Fitting a nanobody to a helical patch on a bacterial endonuclease

A surface that mixes greasy side chains with charged ones asks two things of a binder: it must cover the hydrocarbon, and it must leave each charge with a partner or access to water. The target here, an endonuclease from Pseudomonadota, posed that problem on a largely helical patch where valine, leucine and tyrosine lay among lysine and arginine. All structures and effects below were computed by modelling the complex and rating its interface, and none was measured.

Target sequence: MNKTTQNHARENRLNPTVPEKLIWQKILSRKQTGYKFLRQHPIGHYIPDFYCRELKLIIEIDGDSHCLQEDYDITRTTYFQSRSLRVLRFTNRDVLYNIEGVEQLLLQEIANIKNRF

Starting nanobody: QVQLQESGGGLVQAGGSLTLSCAVSGLTFSNYGFGWFRQAPGKEREFVAAIIVIVDFTYYTDSVKGRFTISRDNAKNTVFLQMNSLKPEDTAVYYCAAALAEDFNDGDPYSPSYYWGQGTQVTVSS

The two are predicted to dock like this:
């Protein structure tokens, strides 16, 4: 990993956060959505939190404030979009305090993806 | 004032069991994650188990999975650690910790976000 990636804790994190553990267990693992999501699967220089190859969908769980990481998040999202990957973002608070809403939005996004094909 | 008080430690033979308790006051229990950490002499404090109350989510470090169970009693504002099949390498001071659910980070045992108990000694003899 380069020095810029070392300055962004997301790419260097070896231990998933509590919200990441929670969404994985409750929603994503074992094809609970009907689709296989991967963890720790590199795409270029980035490692998205979760990735579904079939849907071309990335899920990102961000910290409480995007303001401190806004430029990095924009660059990261632009890279994924240049690879025809869709990015769905939730905050840590979304996952911890509204996991049912996270699930509903994810299932709606999956349905929207499937309706376009 | 937030207070955490551990109890239930002691001396036990290998293969035995202990239940640790952490009595909690001065916070809104449902908004918090609670954890047990342990520290052996000369070693860093390490994560053992956590419960995130609002989502009823528990998880453990690999070395204690299947042997230890974290639980809580919301009415008594108490967190428990049931320790079964104890091994000499489980010997440590066990600390109860609390942080808001969004601030709980098992990978940073020295985070300023944590409230800590005083610790309780667990000694497992061969």
């Amino acid at each position: 990993m380069n020095k810029t990636t070392q300055n962004h804790a997301r790419e260097n994190r070896l231990n998933p956060t509590v919200p990441e553990k929670l969404i994985w267990q409750k929603i994503l693992s074992r094809k609970q959505t009907g689709y296989k999501f991967l963890r720790q699967h590199p795409i270029g220089h980035y490692i998205p939190d979760f990735y579904c190859r079939e849907l071309k969908l990335i899920i990102e769980i961000d910290g409480d404030s995007h303001c401190l990481q806004e430029d990095y998040d924009i660059t990261r999202t632009t890279y994924f979009q240049s690879r025809s990957l869709r990015v769905l973002r939730f905050t840590n608070r979304d996952v911890l305090y509204n996991i049912e809403g996270v699930e509903q939005l994810l299932l709606q996004e999956i349905a929207n993806i499937k309706n376009r094909f | 004032q937030v207070q955490l008080q551990e109890s239930g430690g002691g001396l036990v033979q290998a293969g035995g069991s202990l239940t640790l308790s952490c009595a909690v006051s001065g916070l809104t229990f449902s908004n918090y994650g609670f954890g047990w950490f342990r520290q052996a002499p000369g070693k860093e404090r390490e994560f053992v188990a956590a419960i995130i109350v609002i989502v009823d989510f528990t998880y453990y470090t690999d070395s204690v999975k299947g042997r230890f169970t974290i639980s809580r009693d919301n009415a008594k504002n108490t967190v428990f650690l049931q320790m079964n099949s104890l091994k000499p390498e489980d010997t440590a001071v066990y600390y109860c910790a609390a942080a808001l659910a969004e601030d709980f980070n098992d990978g940073d045992p020295y985070s300023p976000s944590y409230y800590w108990g005083q610790g309780t000694q667990v000694t497992v003899s061969s």

Numbering runs sequentially along each chain, without an antibody scheme. In the starting binder's CDR2 loop, I52 rested on target V18, I54 on Y97, and V55 on L22 and L96. Binder F57 covered target K21, L22 and Q25, while Y59 lay against V18 and K21. From CDR3, E102 formed a salt bridge with target R93 and a hydrogen bond to Y97, D106 hydrogen-bonded to target N15, and D103 sat near the similarly charged target D64. Each mutant was compared with its parent, the best design up to that point.

The swaps F57→L and Y59→E in CDR2, with F104→M in CDR3, were predicted to impair binding severely. The mutant could not be placed reliably on the target. Two rings covering target V18, K21, L22 and Q25 were gone, a likelier cause than losing F104, which only grazed V18.

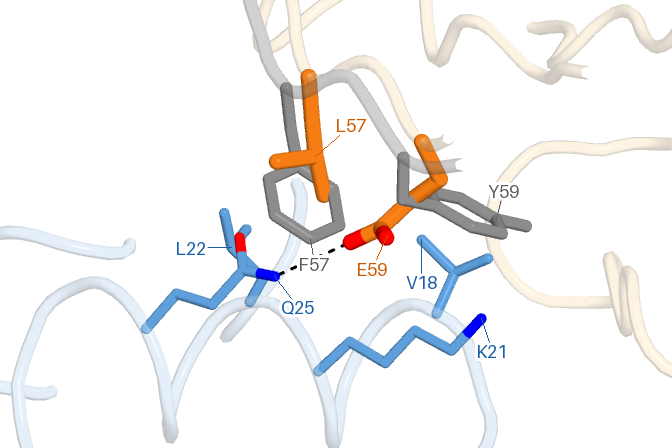
F57→L and Y59→E beside target V18, K21, L22 and Q25, with old side chains gray, new ones orange and target residues blue. Only one of the repeated predictions is pictured each time, with dashes for its possible hydrogen bonds; a bond that most other predictions lack is treated as absent in the text.

With G107→F in CDR3, the nanobody was expected to be a weaker binder. Glycine had brushed target N15, whereas phenylalanine leaned on V18. Binder N105 gained a backbone hydrogen bond with V18, and E102 settled against target Y97, but binder Y59 left V18 and D106 lost its bond to N15. The bulky ring seemingly displaced better contacts than it created.

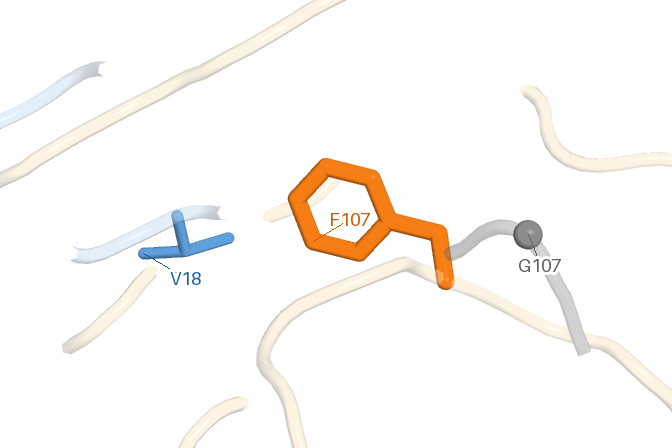
G107→F with target V18, the old binder overlaid on the new pose.

S113→N, also in CDR3, left predicted binding essentially unchanged. Neither side chain kept contact with the target, so exchanging one small polar group for another probably had little to act on. The swap was not kept.

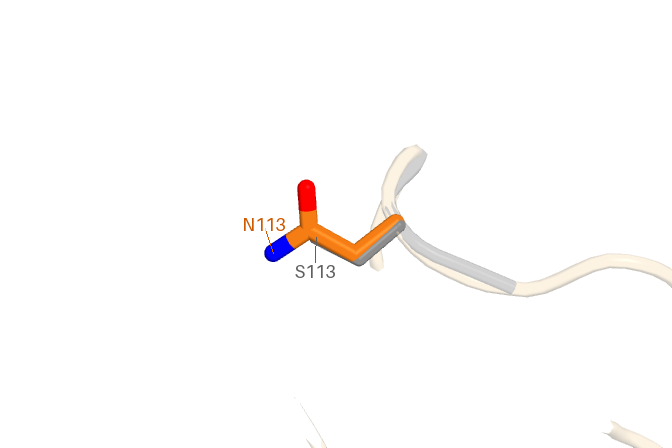
S113→N, with no target residue near enough to draw.

Combining V55→L and Y59→T in CDR2 with A101→M in CDR3 was predicted to diminish binding sharply. V55 had rested on target L22 and L96, Y59 had covered V18 and K21, and A101 had skimmed L96 and Y97. No dependable pose emerged, leaving both crowding near L96 and loss of the ring as possible causes.

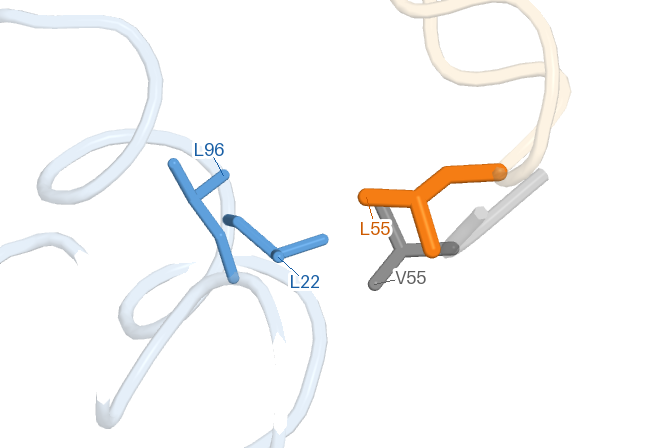
V55→L beside target L22 and L96.

E102→Q in CDR3 was predicted to impair binding. Glutamine preserved the hydrogen bond to target Y97 but lost the salt bridge to R93. Because the two side chains are nearly the same shape, the comparison suggested that the negative charge itself was useful.

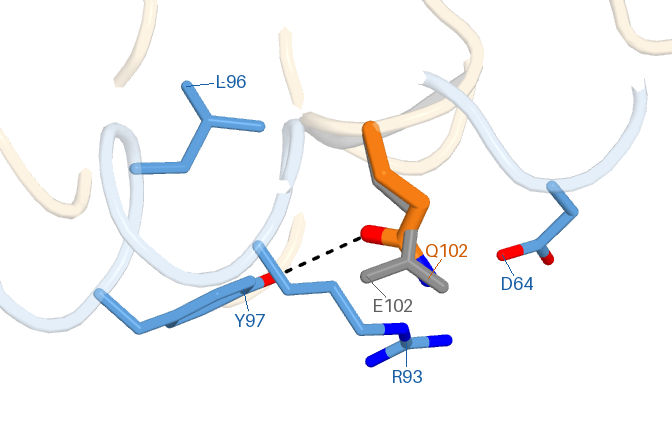
E102→Q among target D64, R93, L96 and Y97.

The CDR2 swap V55→A gave what was expected to be a stronger binder. Valine had pressed on target L22 and L96, while alanine only lightly touched these and K26. Reduced contact does not explain a gain, though a branched side chain may have been too bulky for the loop to sit comfortably. This mutant became the parent.

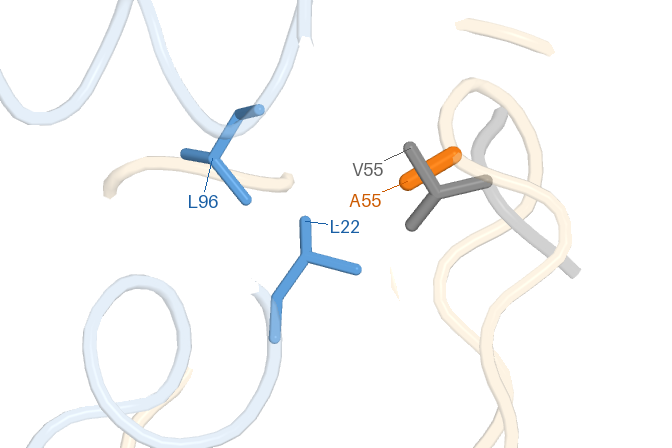
V55→A beside target L22 and L96.

A mutant carrying D56→L and F57→I in CDR2 and E102→G in CDR3 was expected to be a far weaker binder. In the parent, D56 grazed target K26, F57 spread across V18, K21, L22 and Q25, and E102 paired with R93. The mutant's placement was uncertain, plausibly because a broad ring and a salt bridge disappeared together.

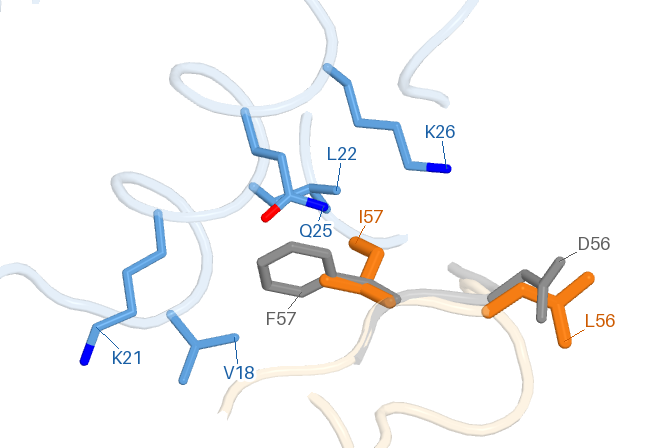
F57→I and D56→L near target V18, K21, L22, Q25 and K26, with the mutant overlaid on the parent's pose.

G107→N made no appreciable difference to predicted binding. Where glycine had scarcely reached the target's loop, asparagine lay against N15 and hydrogen-bonded to both N15 and the backbone of P16. Binder D106 lost its own bond to N15, however, so gain and loss may have cancelled. The parent was retained.

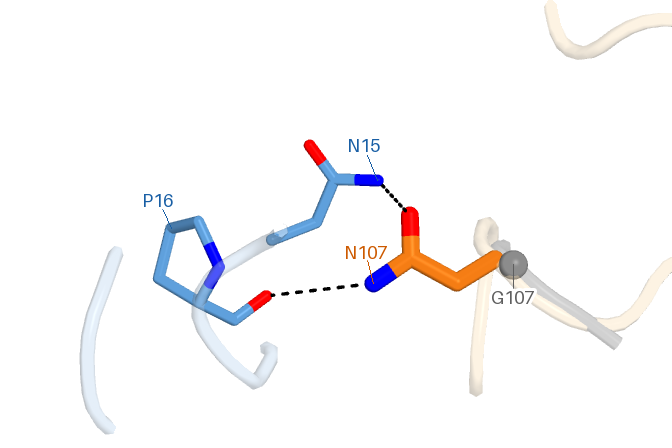
G107→N beside target N15 and P16.

Together, D56→N, Y59→F and G107→N were predicted to boost binding. Binder residue 56 still just brushed target K26, and F59 covered V18 and K21 as tyrosine had. N107 rested on target N15, which again lost its bond to binder D106. Since G107→N alone had been neutral, the gain probably involved the CDR2 swaps, but the contacts did not reveal how. All three were carried forward alongside A55 in the new parent.

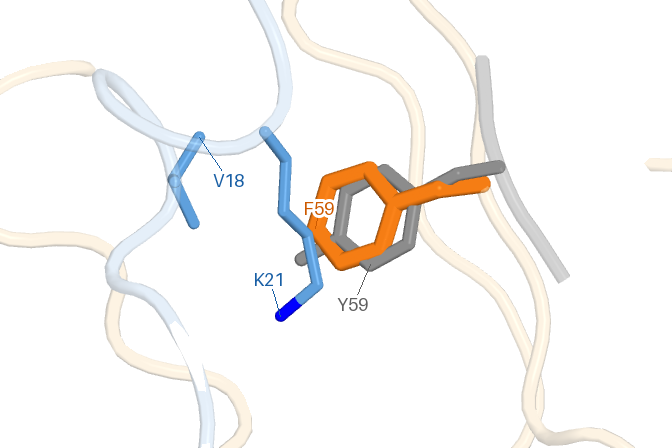
Y59→F beside target V18 and K21.

I52→W in CDR2 was predicted to diminish binding greatly. Isoleucine had fitted against target V18, one branched hydrocarbon meeting another. Tryptophan yielded no trustworthy arrangement of the complex, suggesting that the space could not take its double ring.

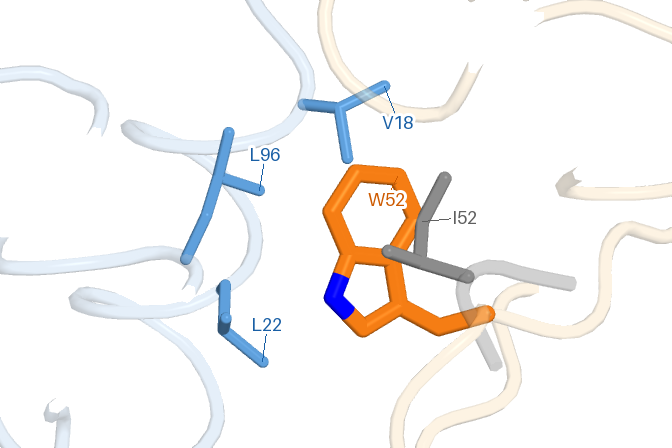
I52→W near target V18, L22 and L96.

Introducing I52→V, F104→Y and N107→S produced a mutant expected to be a weaker binder. The shorter V52 only skimmed target V18 and L96, residue 104 remained at the fringe of V18, and S107 traded packing on target N15 for a hydrogen bond. Looser coverage of V18 was a reasonable explanation, although no swap was isolated.

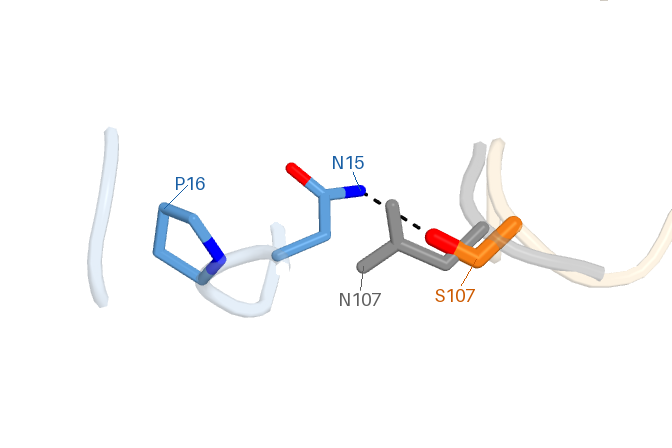
N107→S beside target N15 and P16.

For F59→G, the prediction was a much weaker binder. Glycine removed the entire side chain that had lain across target V18 and K21, and the binding position became uncertain. Lost nonpolar contact probably mattered, perhaps compounded by a more flexible backbone.

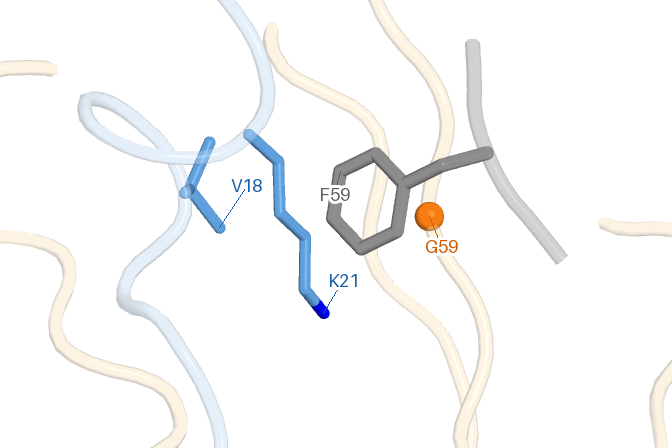
F59→G beside target V18 and K21.

The set N56→L, E102→D and N107→D was predicted to impair binding heavily. N56 had lightly touched target K26, N107 had rested on N15, and E102 had engaged both R93 and Y97. Aspartate keeps glutamate's charge but is one carbon shorter, so D102 may have fallen short of its partners. Without a reliable pose, this remained conjecture.

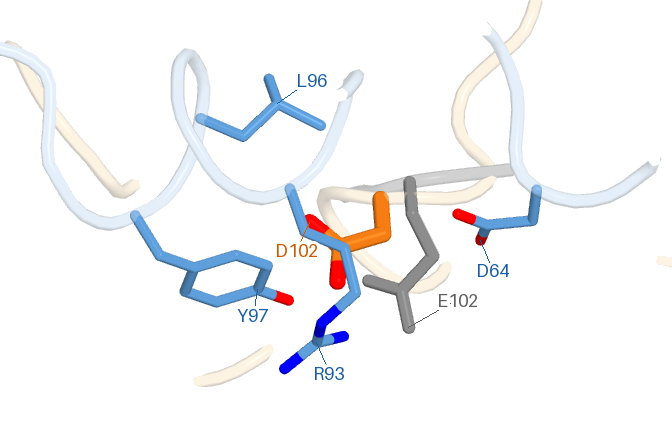
E102→D among target D64, R93, L96 and Y97, with the mutant overlaid on the parent's pose.

F59→K was expected to make the nanobody a far weaker binder. No convincing complex was modelled. A flat ring suits target V18 and the hydrocarbon stem of K21, whereas lysine presumably covered them poorly and brought a second positive charge close to K21.

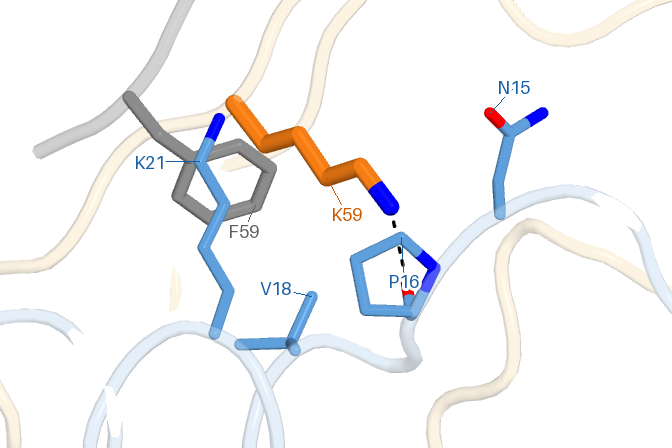
F59→K near target N15, P16, V18 and K21.

The single swap F57→T was predicted to diminish binding steeply. Phenylalanine had spanned K21, L22 and Q25 along a target helix, and the mutant had no well-defined placement. Small, polar threonine probably could not bridge those neighbouring turns.

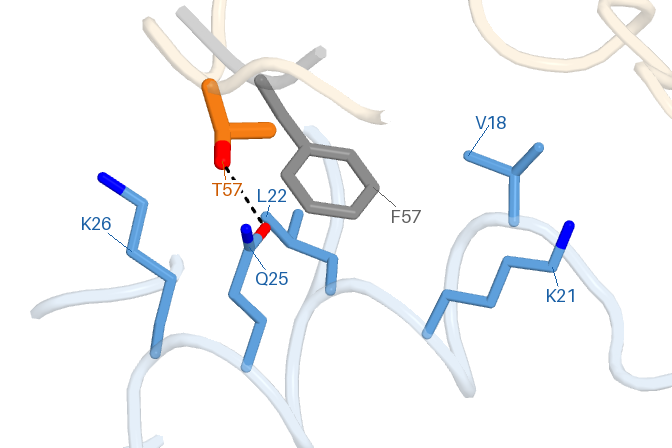
F57→T near target V18, K21, L22, Q25 and K26.

With N107→D, predicted binding stayed about level. Aspartate still lay against target N15 and added a hydrogen bond to it, and binder D106 regained its own. Exposed hydrogen bonds compete with water, which may be why they brought no clear benefit. The parent kept N107, and the result pointed to the other swaps in the earlier triple containing N107→D.

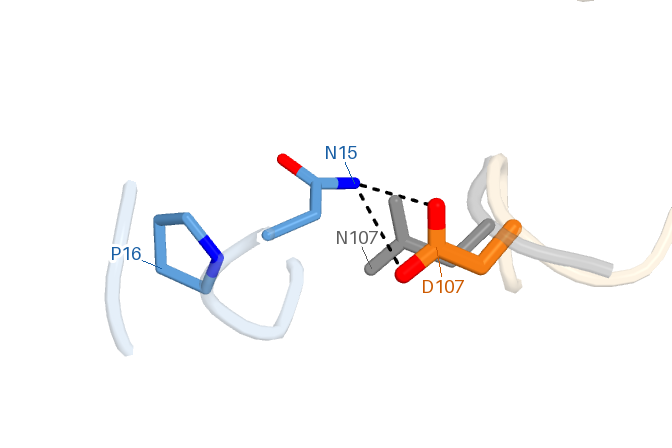
N107→D beside target N15 and P16.

F57→W, Y59's successor F59→S, and E102→Q were jointly predicted to impair binding severely. Tryptophan kept the contacts with target K21, L22 and Q25, reached V18 and hydrogen-bonded to Q25. Meanwhile S59 made no lasting contact, and Q102 held its hydrogen bond to target Y97 but lost the packing there and the salt bridge to R93. Those losses apparently outweighed anything the larger ring offered.

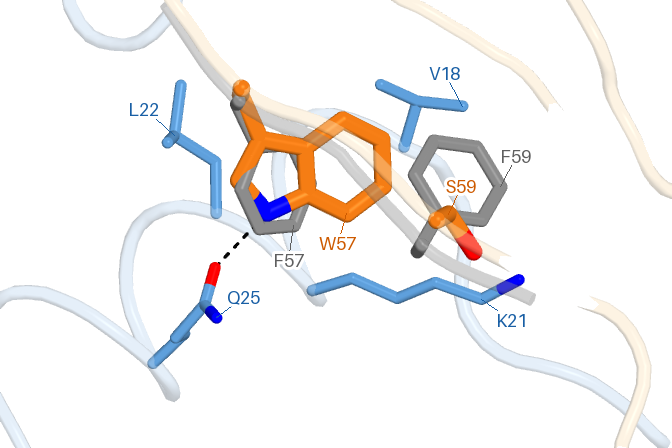
F57→W and F59→S beside target V18, K21, L22 and Q25.

The best design overall carried V55→A, D56→N, Y59→F and G107→N. It was expected to be a much stronger binder than the starting nanobody, although its interface was modelled with only moderate confidence.

Final nanobody: QVQLQESGGGLVQAGGSLTLSCAVSGLTFSNYGFGWFRQAPGKEREFVAAIIVIANFTFYTDSVKGRFTISRDNAKNTVFLQMNSLKPEDTAVYYCAAALAEDFNDNDPYSPSYYWGQGTQVTVSS

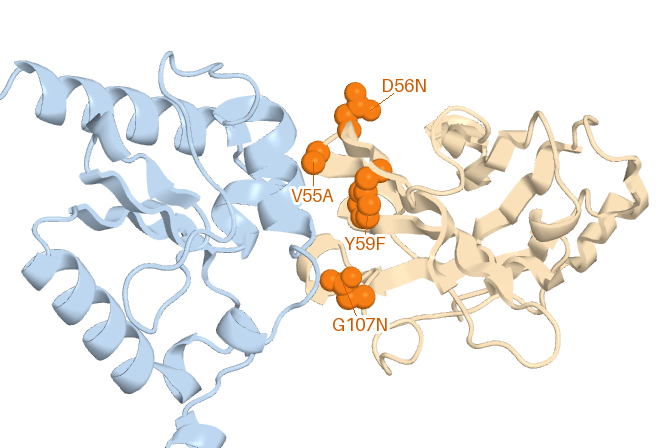
The whole final complex, with the target pale blue, the binder pale orange and side chains that differ from the start as orange spheres.

Against this target, the predictions favored a nonpolar CDR2 face supported by a CDR3 salt bridge. That meant aromatic rings at binder positions 57 and 59 over target V18, K21, L22 and Q25, a medium-sized isoleucine at 52 against V18, and a small alanine at 55 beside L22. Glutamate was preferred at 102, where it met target R93 and Y97. Binder I54 on target Y97 and a final salt bridge from binder D106 to target K21 completed the interface, though neither position was varied. Position 107, beside target N15, accepted glycine, asparagine or aspartate. The changes to avoid, by these predictions, were removing either aromatic ring, neutralizing E102, and placing a bulky ring at 52 or 107.